# A nanobody on the edge of a cupin domain

The surface our nanobody covers is a stretch of beta strand, the loop that follows it and a small neighbouring helix. It offers exposed backbone, hydrophobic side chains and a few acidic groups, and it belongs to a cupin type-2 domain-containing protein from Actinomycetes.

Here is the target: MVRWEQYGLGATMPFQAMWYSVPPGDESPIDQHPELELSIVVAGTAHVLAGGTEIEVPHGNAFLLDSSEAHVVQNRSADEVLTVFSAYWYPEAAAAAAGALAQQAAGPALTVTAGHD

And here is the starting nanobody: DVQLVESGGGLVQPGGSLRLSCAASGRTFSDYAMGWFRQAPGKEREFVVAIGSGGTLFDAVSLEGRFTISRDNAKNTVYLQINSLRPEDTAVYYCASSSERSRSVRDPNSVDYYWGQGTLVTVSS

All the structures and binding effects we discuss are computed estimates, which experiments would have to confirm. Residues are numbered sequentially along each chain, without an antibody numbering scheme.

At the outset, the binder's CDR2 pairs its backbone with target Trp19 and Ser21, while CDR3 lies along target Pro29, Ile30 and Asp31. Each step mutates the best design so far, which we call the current lead.

## CDR2 and its neighbours

We begin in CDR2 with binder Leu57 to Val, and predicted binding is reduced. Both residues make the same backbone hydrogen bond with target Ser21, so the contacts leave the loss unexplained. Valine branches closer to the backbone, which may suit the local shape less well. Leucine stays.

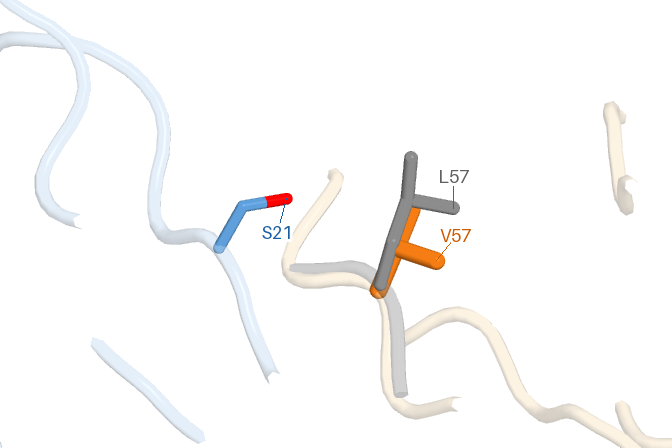
Leu57 to Val beside target Ser21, with the old side chain in gray, the new one in orange and target residues in blue. In every panel, a dashed line is a polar contact in that particular model; the text goes by what most predictions agree on, which may be fewer bonds.

Next door, binder Thr56 to Ser is predicted to be beneficial. Threonine hydrogen-bonds to the backbone of target Glu27 and rests on Ser28 and Pro29; serine gives these up and lies against Val22. Shedding a methyl group may let the loop settle more comfortably. This becomes the current lead.

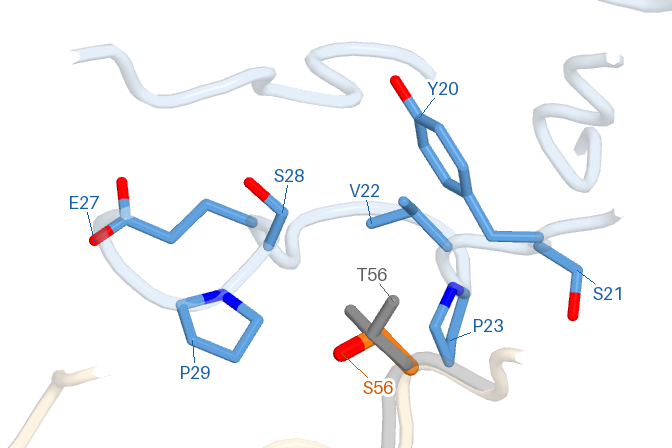
Thr56 to Ser among target residues 20–23 and 27–29.

Now we pair binder Ser56 to Leu with Arg106 to Leu in CDR3. Predicted affinity decreases sharply, and no reliable pose emerges. In the lead, Arg106 forms salt bridges with target Asp31 and Glu37, hydrogen-bonds to His33 and touches Met18 and Tyr88. Leucine cannot supply those polar interactions, and at 56 it may be too bulky. Either mutation could be responsible, and neither is kept.

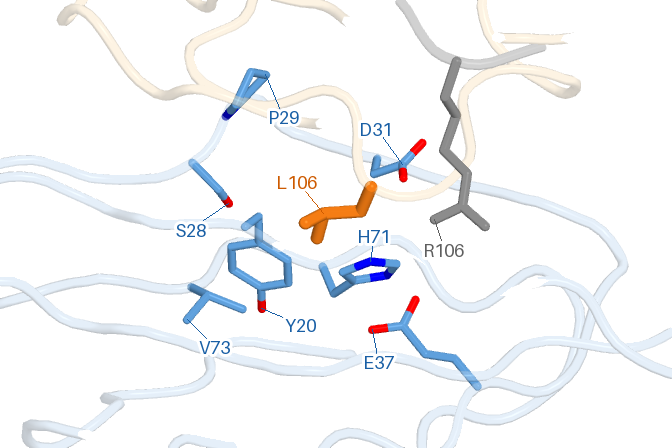
Arg106 to Leu, overlaid on the earlier design's pose, near target Tyr20, Asp31 and Glu37.

With binder Gly52 to Asp, in CDR2, the design is predicted to bind far more weakly. Glycine just grazes target Pro29, and aspartate brushes both Pro29 and the like-charged Glu27. Elsewhere, binder Asp59 gains packing on target Trp19, but Phe47 leaves target Met18, Ser102 loses its bond to Ile30, and Arg106 its bridge to Glu37. The added side chain seems to disturb the whole fit, so glycine remains.

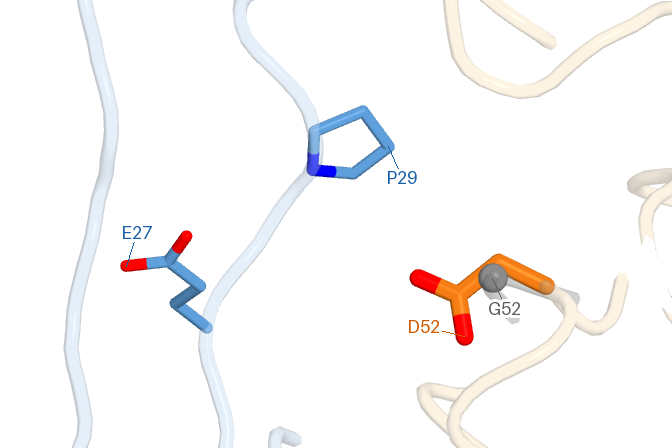
Gly52 to Asp near target Glu27 and Pro29.

Binder Ala33 to Gly in CDR1, together with Leu57 to Ile, scores far below the current lead. Position 33 loses its faint touch on target Pro29, and Arg106 again loses target Glu37, though Ile57 keeps the bond to Ser21. Isoleucine branches like valine, and glycine may loosen CDR1, but we cannot separate the two effects.

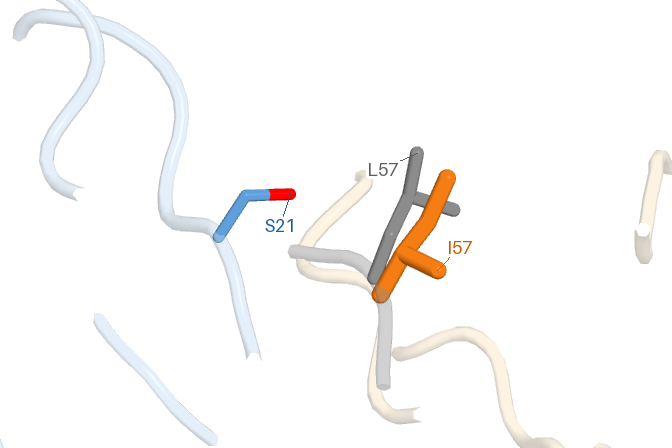
Leu57 to Ile beside target Ser21.

## CDR3 along the target loop

Predicted binding is improved when binder Ser102 to Tyr and Ser104 to Ala go in together. Both positions keep their backbone hydrogen bonds to target Ile30, and Ala104 packs against Pro29 as well as Asp31. A small nonpolar group plausibly suits the proline ring, although the credit belongs to the pair. We carry both forward.

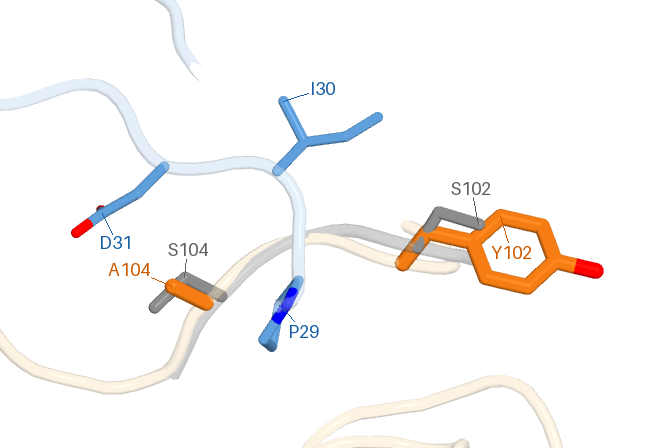
Ser102 to Tyr and Ser104 to Ala along target Pro29, Ile30 and Asp31.

Between them, binder Arg103 to Lys is predicted to be neutral. Each long, positive side chain leans on target Ile30, which suggests the guanidinium group is dispensable. Ala104 slips off target Pro29 at no evident cost, and the lead stands.

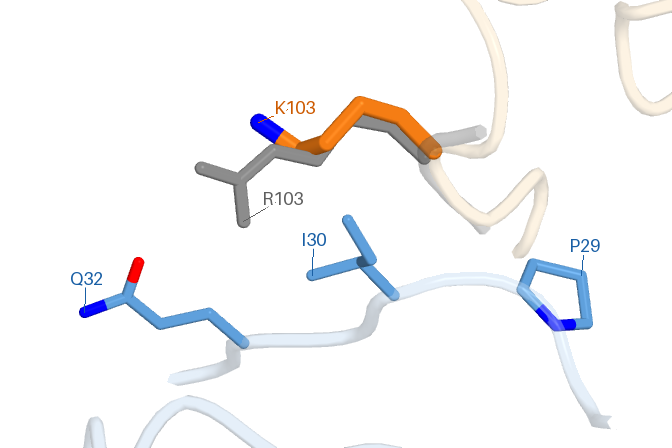
Arg103 to Lys near target Pro29, Ile30 and Gln32.

Combining binder Leu57 to Phe in CDR2 with Tyr102 to Ala also leaves predicted binding essentially unchanged. Their backbone bonds, to target Ser21 and Ile30 respectively, survive. Both side chains may have some freedom, unless a gain is cancelling a loss. We keep neither.

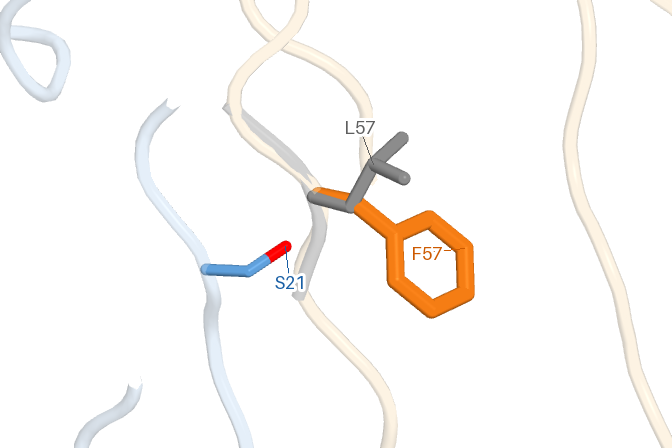
Leu57 to Phe beside target Ser21.

Then comes binder Tyr102 to Asn with Arg103 to Lys, and predicted affinity increases. Asn102 holds the same backbone bond to target Ile30, Lys103 only skims Pro29 and Ile30, and Ala104 loses its packing on Pro29. Since lysine alone was neutral, asparagine appears to make the difference, at least beside lysine, though no new contact explains why. Both join the current lead.

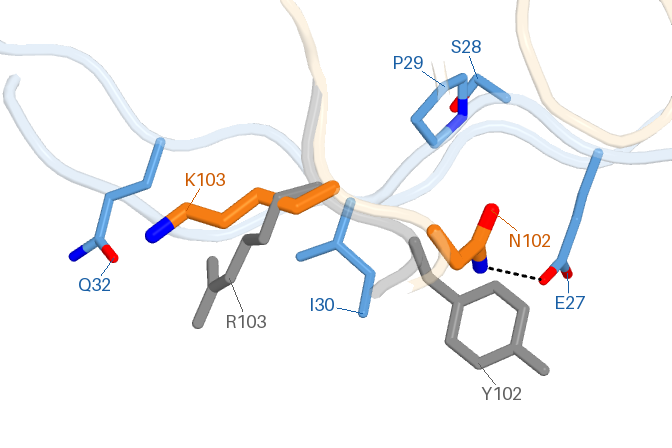
Tyr102 to Asn and Arg103 to Lys along target residues 27–30 and Gln32.

## The loops around target Asp26 and Pro29

Back in CDR2, binder Gly54 to Asp with Ser56 to Leu is predicted to be strongly deleterious, and the complex cannot be placed with confidence. In the lead, Gly54 sits lightly by target Pro23 and Asp26, with Ser56 on Val22. Aspartate could repel Asp26, and leucine could crowd the site. Both variants carrying Leu56 lose a reliable pose, but each has a second mutation.

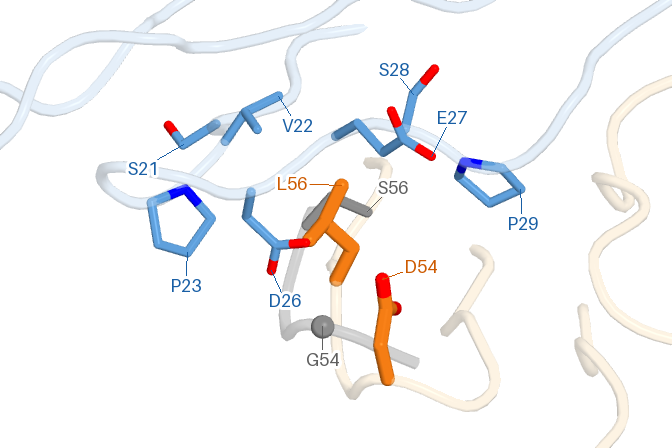
Gly54 to Asp and Ser56 to Leu facing target Val22, Pro23, Asp26 and Glu27.

On its own, binder Gly54 to Ile scores below the current lead. Isoleucine packs against target Asp26, where glycine hardly reaches. Covering a carboxylate with hydrocarbon may cost more than the contact earns, or the loop may need glycine's flexibility. Gly54 stays.

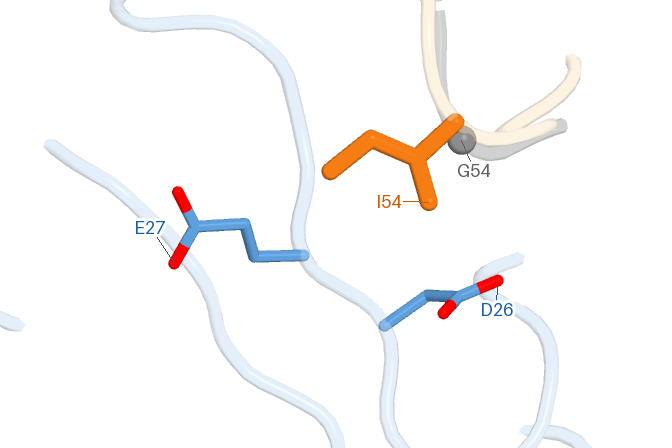
Gly54 to Ile next to target Asp26 and Glu27.

Binder Gly52 to Phe greatly reduces predicted binding and yields no dependable pose. Read alongside the aspartate result, this suggests that the space by target Pro29 has little room for a side chain, charged or hydrophobic.

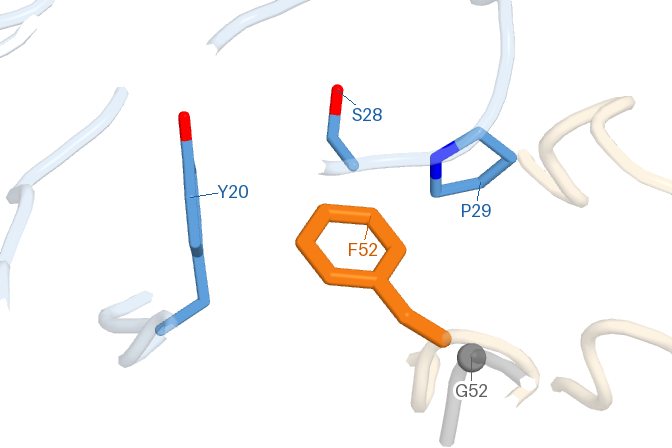
Gly52 to Phe near target Tyr20, Ser28 and Pro29.

In CDR3, binder Lys103 to Tyr makes no appreciable difference to predicted affinity. The ring packs on target Ile30, which lysine only skims. Apparently neither that contact nor the positive charge matters much, and we retain lysine.

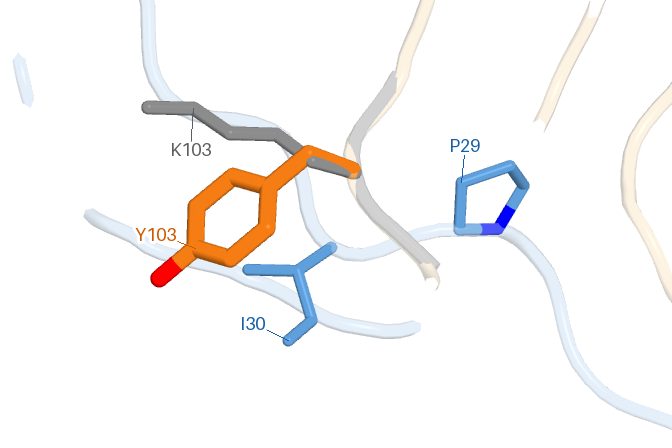
Lys103 to Tyr by target Pro29 and Ile30.

## The patch at target Met18 and Tyr20

With binder Phe58 to Tyr in CDR2 and Asn102 to Phe in CDR3, the design is predicted to bind more weakly. Tyrosine keeps phenylalanine's contacts with target Met18, Tyr20 and Pro29, Phe102 keeps the bond to Ile30, and Ala104 regains Pro29. The contacts do not account for the drop. A hydroxyl in a hydrophobic patch could be costly, as could losing Asn102.

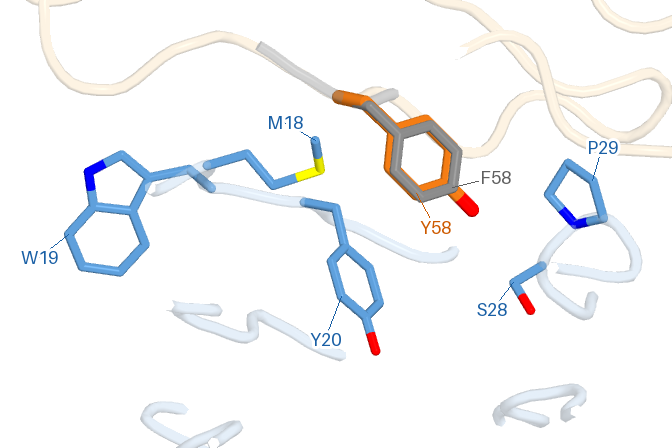
Phe58 to Tyr against target Met18, Tyr20 and Pro29.

Binder Phe58 to Gln, alone, is predicted to be highly deleterious. Glutamine still reaches target Met18 and Tyr20 but loses Pro29. A flexible, polar amide is probably a poor substitute for a flat ring spanning all three, so phenylalanine stays.

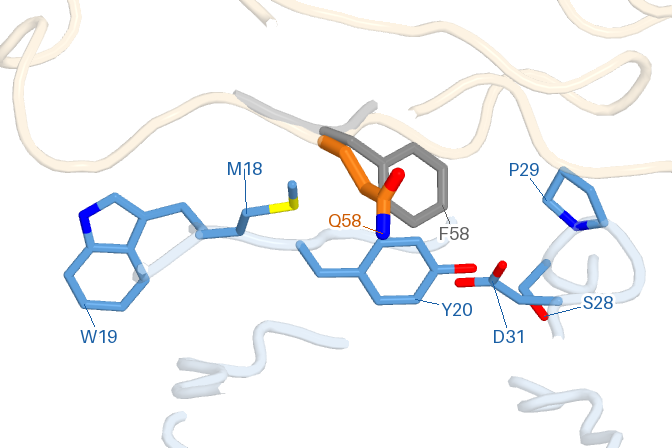
Phe58 to Gln amid target Met18, Tyr20 and Pro29.

Predicted affinity decreases steeply for binder Phe58 to Trp with Asn102 to Ser. Tryptophan retains only target Tyr20, losing Met18 and Pro29. Ser102 adds packing to its backbone bond with Ile30, and Ala104 returns to Pro29. The larger ring may fit badly, though the loss of asparagine could contribute too.

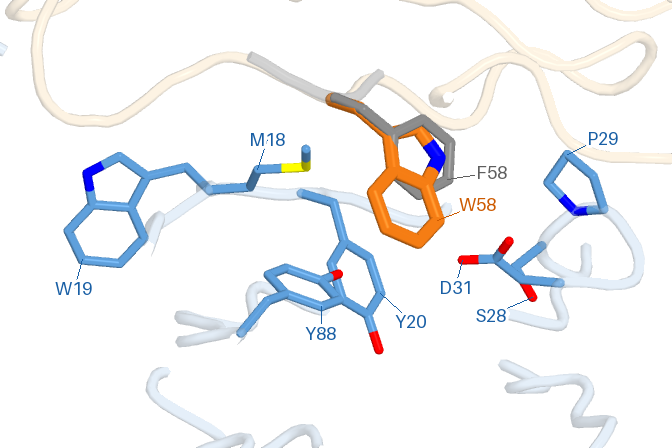
Phe58 to Trp near target Met18, Tyr20, Pro29 and Tyr88.

## What this surface asks of a binder

The best design carries Thr56 to Ser, Ser102 to Asn, Arg103 to Lys and Ser104 to Ala. Its modelled interface is confident, and it is predicted to bind far more tightly than the start.

Its sequence is: DVQLVESGGGLVQPGGSLRLSCAASGRTFSDYAMGWFRQAPGKEREFVVAIGSGGSLFDAVSLEGRFTISRDNAKNTVYLQINSLRPEDTAVYYCASSSERNKAVRDPNSVDYYWGQGTLVTVSS

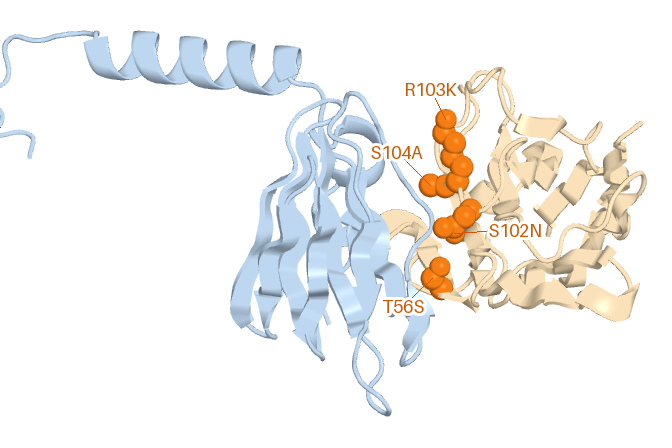
The final complex, with the target in pale blue, the binder in pale orange and the side chains that differ from the start as orange spheres.

The predictions favor a binder anchored by backbone hydrogen bonds: Leu57, Asp59 and Val61 to target Ser21, Trp19 and Ala17, and Asn102 and Ala104 to target Ile30. They favor phenylalanine at 58, spanning target Met18, Tyr20 and Pro29, with glycine at 52 and 54 and a small serine at 56. In CDR3 they prefer asparagine at 102, go along with alanine at 104, and accept arginine, lysine or tyrosine at 103.

Other modelled contacts are never tested singly. Binder Phe47 rests on target Met18, Val61 nestles against Trp4, Met18 and Phe85, and Glu64 pairs with Arg3. Binder Arg106 ends up bridging target Asp31 and Glu35, which suggests keeping a positive charge there.

The predictions discourage added bulk or negative charge in the 52–56 stretch, beta branching at 57, and a polar or oversized replacement for Phe58.